# Substitutions in a minibinder against a Coriobacteriia serine protease

The target is a serine protease from Coriobacteriia.

Target sequence: MYEPSKIMQSFFIAGFQYHDGALALKKLKAGKKLELIAEPDNPHDPDAVAIYRKGVHLGYVPGDSNATIAQLLRFGHANVLECRIMQVDKKADPWKQVRVGIYVTDNRKQKKAE

Starting minibinder sequence: MSRRERRRRERRIEAIAEALRAMARRAGIEIESEEELWELARYQQEYVEEYGYPPRDPDDPRKAMEHVYAYREERRRRRRR

Modelled complex:
């Protein structure tokens, strides 16, 4: 089994129960990729980063963990970030049901189209 | 609001109510009735719609419950609407 060598952060999805997370929960499994969408126009947090799967709004990167991710997205570095589900525990409290990891790809060896 | 959007919003309120019940249990707080639970869930959804994401300490059930009660109190000071 390959272990990621470049994990940057991990956390539970914030607000999972407040958005459409409960609607998607049955289809969420460890290993599935998620999309990170910066919300710089969010009136309450300019560093807000929404988390989606296939157009379904699952929640947010927690506010105490979002600064680095938001900056990378702000400067156009979305391609070096990968968000994947690490664990789904449907029996946990709702705010602990989906844990995700943020991974940084090793772009030293990746093609950088300029 | 479309029928599809209304249904989705209702399912969110249901999920919030389940989360509040779990948070109250973990915090040792008794919600007085199912009616109060659903009222709190609606206030919580209103907060999320207005502010975009949960309070700073989302994994602390006591602080989460204190927050939703404080928000309801703030709205009650404005006298219904």
């Amino acid at each position: 089994m390959y272990e990621p060598s470049k994990i940057m952060q991990s956390f539970f999805i914030a607000g999972f129960q407040y958005h459409d997370g409960a609607l998607a929960l049955k289809k969420l499994k460890a290993g599935k990729k998620l999309e990170l969408i910066a919300e710089p126009d969010n009136p309450h947090d300019p560093d807000a980063v929404a988390i989606y799967r296939k157009g379904v709004h699952l929640g947010y990167v927690p506010g105490d963990s979002n600064a680095t991710i938001a900056q990378l997205l702000r400067f156009g570095h979305a391609n070096v970030l990968e968000c994947r589900i690490m664990q789904v525990d449907k029996k946990a409290d709702p705010w602990k049901q989906v844990r995700v990891g943020i991974y940084v790809t090793d772009n030293r060896k990746q093609k950088k189209a300029e | 609001m479309s029928r599809r959007e209304r249904r989705r919003r209702e399912r969110r309120i249901e999920a919030i109510a389940e989360a509040l019940r779990a948070m109250a249990r973990r915090a040792g707080i008794e919600i007085e009735s199912e009616e109060e639970l659903w009222e709190l869930a609606r206030y919580q959804q209103e907060y999320v719609e207005e502010y975009g994401y949960p309070p700073r300490d989302p994994d602390d059930p006591r602080k989460a419950m204190e927050h939703v009660y404080a928000y309801r109190e703030e709205r009650r000071r404005r006298r219904r609407r």

All structures and binding outcomes here come from computation, and none has been measured.

## Candidate 1

What does p.Tyr51Thr, in the binder's second helix, do to the starting design?

Result: It is predicted to impair binding. Binder Tyr51 makes a backbone hydrogen bond to target His44, whereas the variant cannot be placed reliably on the target. Threonine's branched side chain may suit this helix poorly. The starting design remains the parent sequence.

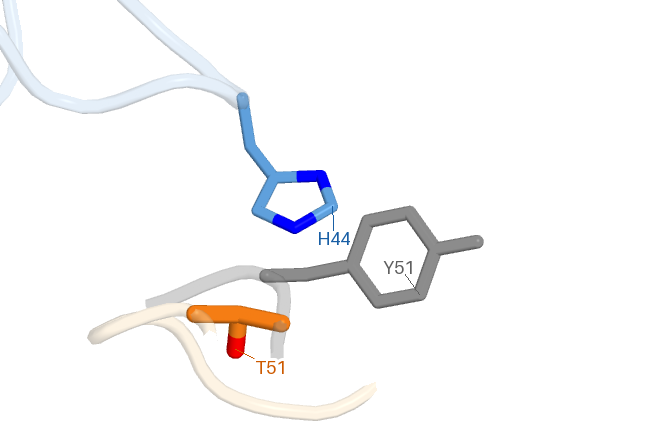
The p.Tyr51Thr substitution beside target His44, with the old side chain gray, the new one orange and the target blue. Each close-up shows one of several predicted models, with close polar atoms joined by dashes; the text counts only contacts that most of the models share.

## Candidate 2

How does p.His67Phe fare in the third helix?

Result: The candidate is a poorer predicted binder and is dropped. Binder His67 has no stable contact with the target, and the variant yields no dependable complex, so contacts do not explain the loss.

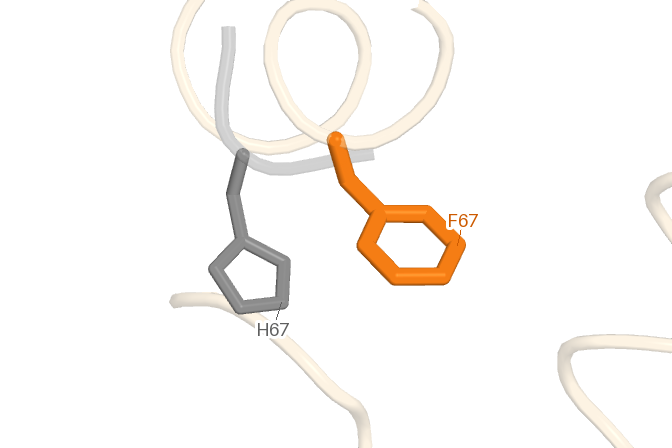
The p.His67Phe substitution, with no target residue near enough to draw.

## Candidate 3

What follows from p.Ala22Leu in the first helix?

Result: This substitution is predicted to improve binding, and the candidate becomes the parent sequence. Binder Ala22 rests against target Trp95, while leucine reaches both Trp95 and Pro94. The larger nonpolar side chain probably covers these rings better, although binder Ala19 loses its own contact with Pro94.

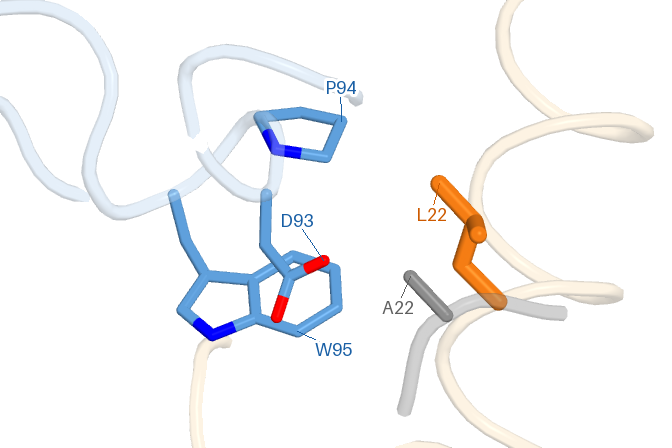
The p.Ala22Leu substitution with target Asp93, Pro94 and Trp95.

## Candidate 4

What happens when p.Ala15Ile in the first helix joins p.Gln44Met in the second?

Result: The pair is predicted to be neutral and is not kept. Binder Ala15 only grazes target Ala22, whereas isoleucine lies against target Gln17, Ala22 and Leu23. Binder Arg8 also gains contact with that leucine, and binder position 44 meets target Tyr18 with either side chain. More contact does not necessarily bring a better prediction.

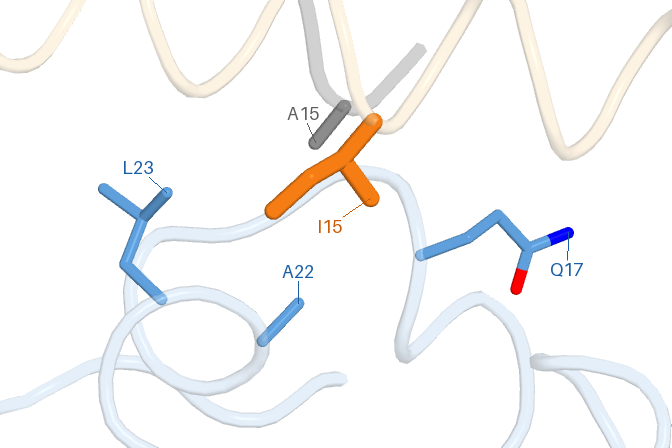
The p.Ala15Ile substitution with target Gln17, Ala22 and Leu23.

## Candidate 5

How does p.Ala15Ile fare alongside p.Arg25Glu, also in the first helix, and p.Tyr53Ser in the loop after the second?

Result: The candidate is predicted to bind better, and all three substitutions enter the parent sequence. Binder Ile15 again meets target Gln17, Ala22 and Leu23, while position 25 makes no lasting contact in either form. Binder Ser53 stays against target Tyr60 but trades tyrosine's backbone hydrogen bond to target His44 for a hydrogen bond to Asn42.

Elsewhere, binder Pro58 gains target Ala14 and Gly15, binder Arg8 gains target Leu23, and binder Met23 loses target Gln17. The smaller serine may let the loop settle closer, but no single substitution can be credited.

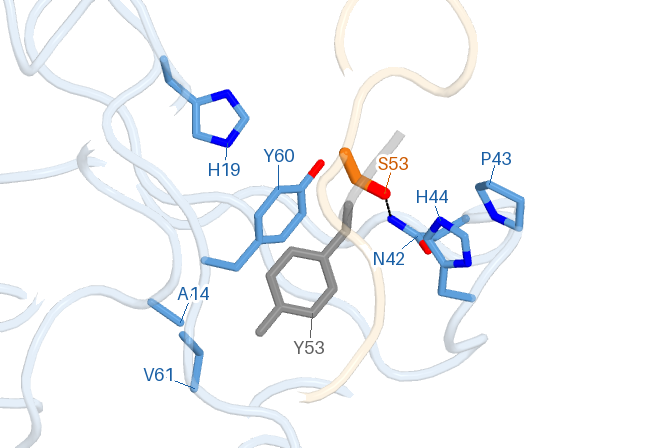
The p.Tyr53Ser substitution among target residues including His19, Asn42, His44 and Tyr60.

## Candidate 6

What comes of p.Ile16Val in the first helix with p.Val48Ala in the second?

Result: The combination is predicted to be deleterious, so the parent sequence stands. Binder Ile16 and Val48 both lean on target Tyr18. Val16 still does, but Ala48 hardly reaches it. Shortening both side chains plausibly leaves the aromatic ring less well covered.

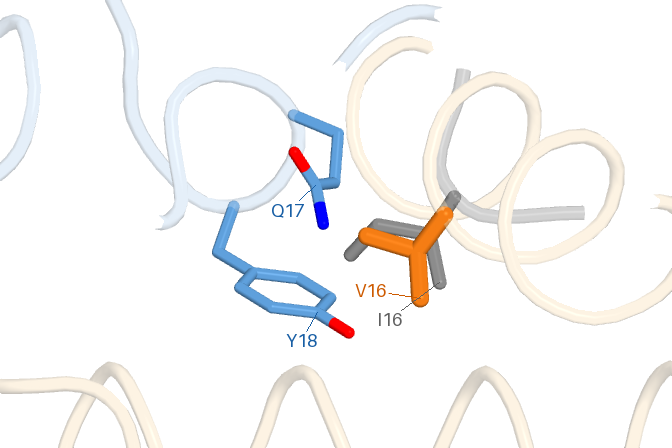
The p.Ile16Val substitution with target Gln17 and Tyr18.

## Candidate 7

What do p.Ile16Phe, p.Ala19Gln and p.Leu22Lys do together in the first helix?

Result: They give a far poorer predicted binder and are discarded. In the parent sequence, binder Ile16 contacts target Tyr18, binder Ala19 meets target Gln17 and Pro94, and binder Leu22 covers target Pro94 and Trp95. No trustworthy arrangement emerges for the variant. Crowding, or a new charge beside nonpolar rings, could be responsible.

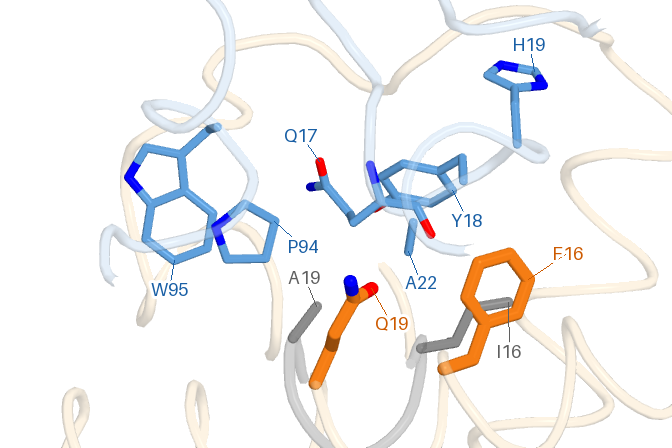
The p.Ala19Gln and p.Ile16Phe substitutions with target residues including Gln17, Tyr18, Pro94 and Trp95.

## Candidate 8

What is the effect of p.Arg26Met in the first helix plus p.Ser53Gly in the loop?

Result: This candidate is predicted to bind worse and is set aside. Binder Met26 touches target Trp95 but cannot form arginine's salt bridge with target Asp93. Binder Gly53 gives up serine's contacts with target Asn42 and Tyr60, merely brushing His19 and His44. Either loss may matter, and a new contact between binder Arg12 and target Leu23 apparently does not compensate.

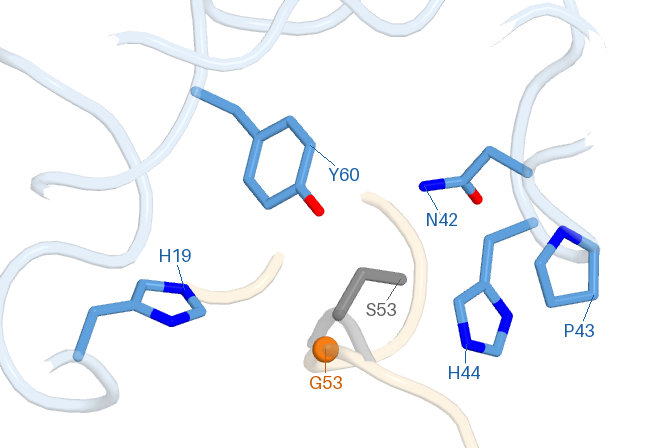
The p.Ser53Gly substitution with target His19, Asn42, Pro43, His44 and Tyr60.

## Candidate 9

How does the design respond to p.Arg12Pro in the first helix and p.Gln44Arg in the second?

Result: The pair is predicted to impair binding severely and is not retained. Binder Arg12 lies against target His19 and forms a salt bridge with Asp20, while binder Gln44 meets target Tyr18. The variant's placement is uncertain. Proline removes the charge and probably distorts the helix, though Arg44 may contribute too.

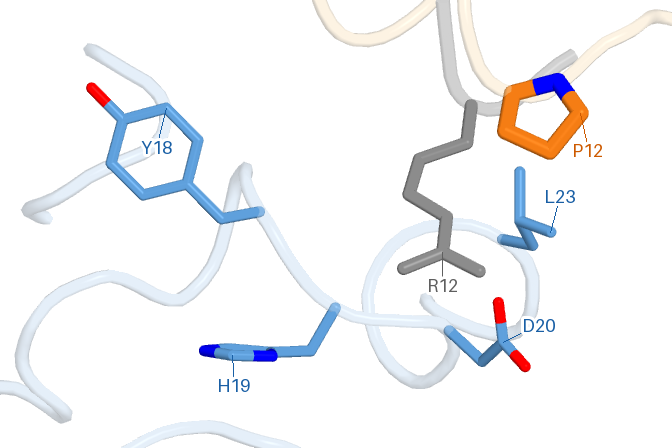
The p.Arg12Pro substitution, overlaid on the earlier design's pose, with target Tyr18, His19, Asp20 and Leu23.

## Candidate 10

What happens with p.Ser53His and p.Asp59Leu, both in the loop?

Result: The candidate is predicted to bind much worse, leaving the parent sequence unchanged. Binder His53 touches target Asn42, Pro43, His44 and Tyr60 but lacks serine's hydrogen bond. Binder Asp59 sits against target Ala14 and Trp95 and hydrogen-bonds to Gln17 and the Gly15 backbone, whereas leucine holds no steady contact. Binder Pro58 also leaves target Ala14 and Gly15. The lost hydrogen bonds probably help anchor the loop.

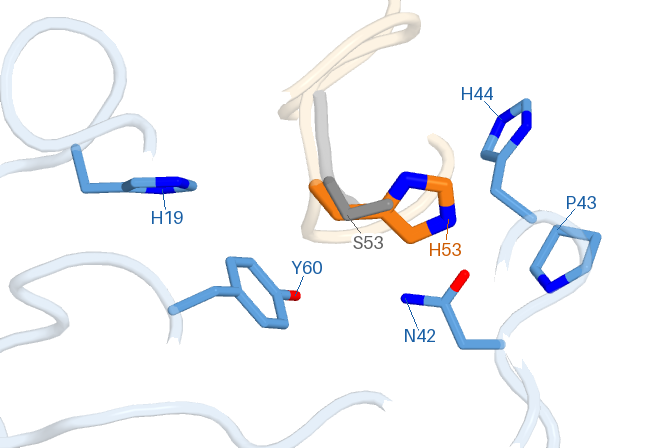
The p.Ser53His substitution with target His19, Asn42, Pro43, His44 and Tyr60.

## Candidate 11

What does the loop substitution p.Pro58Ala do?

Result: Predicted binding is about the same, and the parent sequence stays. Binder Pro58 contacts target Ala14 and Gly15, while alanine only skims target Gln17 and Tyr18. Binder Arg12 gains target Leu23. The proline's contacts appear dispensable.

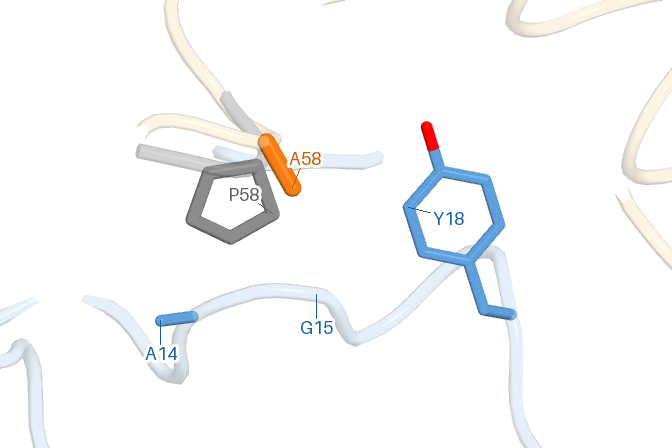
The p.Pro58Ala substitution with target Ala14, Gly15 and Tyr18.

## Candidate 12

How does p.Met23Leu fare in the first helix?

Result: It is predicted to be strongly deleterious and is dropped. Both side chains touch target Trp95, so the contacts do not account for the difference. Flexible, unbranched methionine may fit against the ring in a way that leucine cannot.

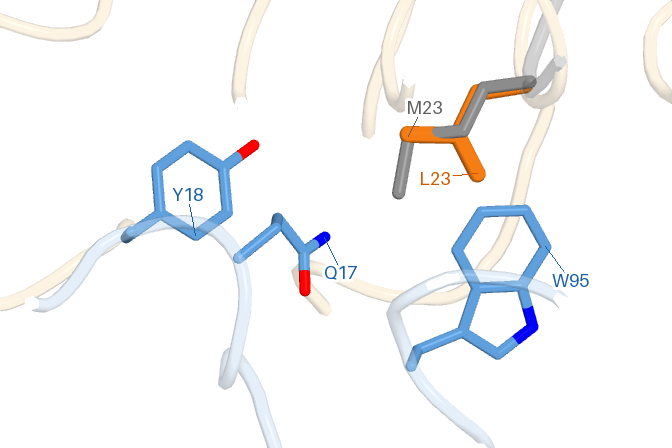
The p.Met23Leu substitution with target Gln17, Tyr18 and Trp95.

## Candidate 13

What follows when the loop carries p.Pro54Ser, p.Arg56Gln and p.Asp59Met?

Result: The candidate is a poorer predicted binder and is not adopted. Binder position 54 shifts from target Tyr18 and Tyr60 to His44. Binder Gln56 hydrogen-bonds to target Asp45, where arginine makes only glancing contact with His44 and Gly63. Binder Met59 touches target Phe12 and Trp95 but lacks aspartate's hydrogen bonds.

Nearby, binder Ser53 leaves target Tyr60 and bonds to His19, while binder Pro55 gains target Asp45 and Tyr60. The loop seems to rearrange without recovering what it gives up.

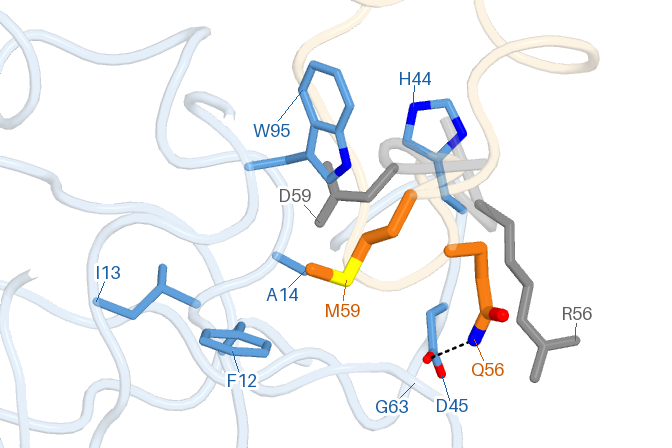
The p.Asp59Met and p.Arg56Gln substitutions with target residues including Phe12, His44, Asp45 and Trp95.

## Candidate 14

What comes of p.Arg11Tyr in the first helix with p.Gly52Asp in the loop?

Result: Together they are predicted to impair binding greatly, and neither is kept. Binder position 11 contacts target Leu23 either way, but Asp52 loses glycine's backbone hydrogen bond to target Tyr60. Binder Gln44 loses target Tyr18, binder Ser53 loses Tyr60, and binder Asp59 loses its bond to target Gly15. New contacts link binder Arg26 and Pro61 to target Trp95, and binder Pro55 to Tyr18. Glycine may permit a loop shape that aspartate disfavors, though its role is not isolated.

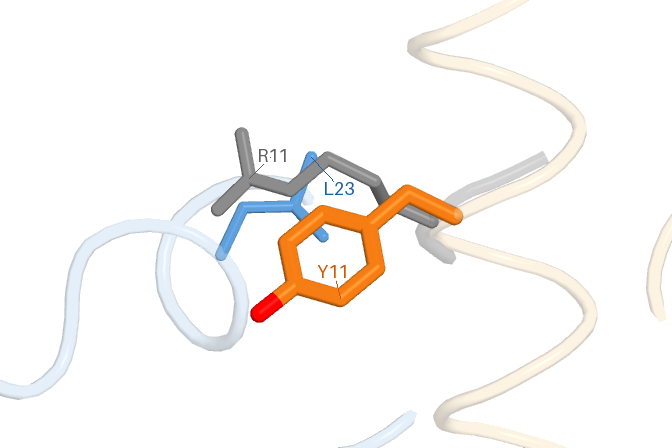
The p.Arg11Tyr substitution with target Leu23.

## Candidate 15

What is the effect of p.Arg8Leu in the first helix, p.Pro55Lys in the loop and p.Ala64Arg in the third helix?

Result: This candidate is predicted to bind far worse, and the parent sequence holds. Binder Arg8 forms a salt bridge with target Asp20 and touches target Leu23. Binder Pro55 and Ala64 lightly brush target His44 and Tyr18, respectively. With no reliable model of the variant complex, the missing salt bridge and the added bulk and charge are only possible causes.

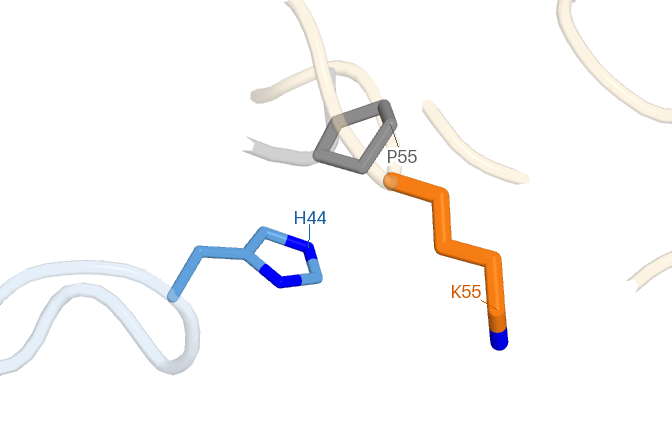
The p.Pro55Lys substitution with target His44.

## Candidate 16

What happens when p.Gln44Met in the second helix accompanies p.Pro58Ala in the loop?

Result: The pair is predicted to be beneficial and is carried forward. Binder Met44 keeps glutamine's contact with target Tyr18. Binder Ala58 exchanges proline's contacts with target Ala14 and Gly15 for packing and a backbone hydrogen bond with Tyr18. Binder Val48 loses Tyr18, while binder Arg12 adds packing against target Asp20.

Each substitution appears in a neutral candidate, p.Gln44Met in candidate 4 and p.Pro58Ala alone in candidate 11. Their benefit may therefore depend on acting together around the tyrosine ring.

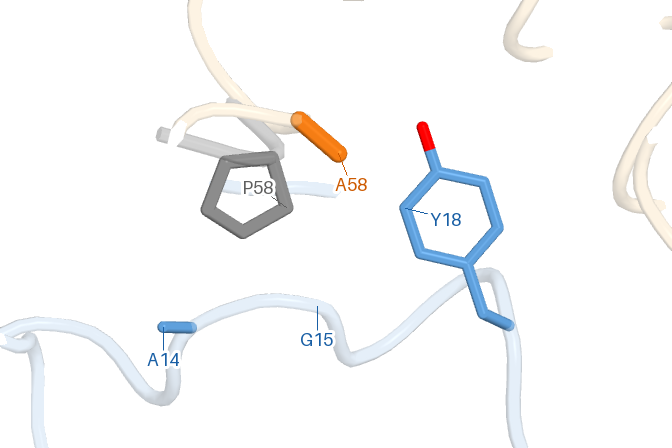
The p.Pro58Ala substitution in this candidate, with target Ala14, Gly15 and Tyr18.

## The final design

Candidate 16 is the best overall and a far better predicted binder than the start, with a confidently modelled interface. It carries p.Ala15Ile, p.Ala22Leu, p.Arg25Glu, p.Gln44Met, p.Tyr53Ser and p.Pro58Ala.

Final sequence: MSRRERRRRERRIEIIAEALRLMAERAGIEIESEEELWELARYMQEYVEEYGSPPRDADDPRKAMEHVYAYREERRRRRRR

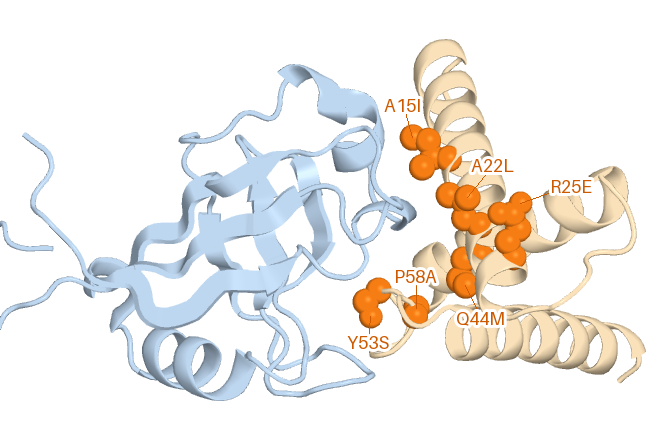
The whole final complex, with the target pale blue, the binder pale orange and side chains that differ from the start as orange spheres.

## What does this target want from a binder?

The predictions favor closely fitted nonpolar side chains around two target rings: binder Leu22 and Met23 at Trp95, and binder Ile16, Met44 and Ala58 at Tyr18. Binder Ile15 and the small Ala19 extend this surface over target Gln17. Only Leu22 shows a predicted gain as a lone substitution.

They also favor keeping positive charge at binder Arg8 and Arg12, near target Asp20, and at binder Arg26, opposite target Asp93. The preferred loop has small hydrogen-bonding residues, with binder Gly52 engaging target Tyr60, binder Ser53 engaging target Asn42, and binder Asp59 engaging target Gly15 and Gln17.

In the binder, the predictions disfavor Leu23, Thr51 and Phe67 individually. Evidence from combined substitutions, which is less certain, also argues against proline in the first helix, crowding or charging its nonpolar face, shrinking positions 16 and 48 together, and replacing Gly52, Ser53 or Asp59.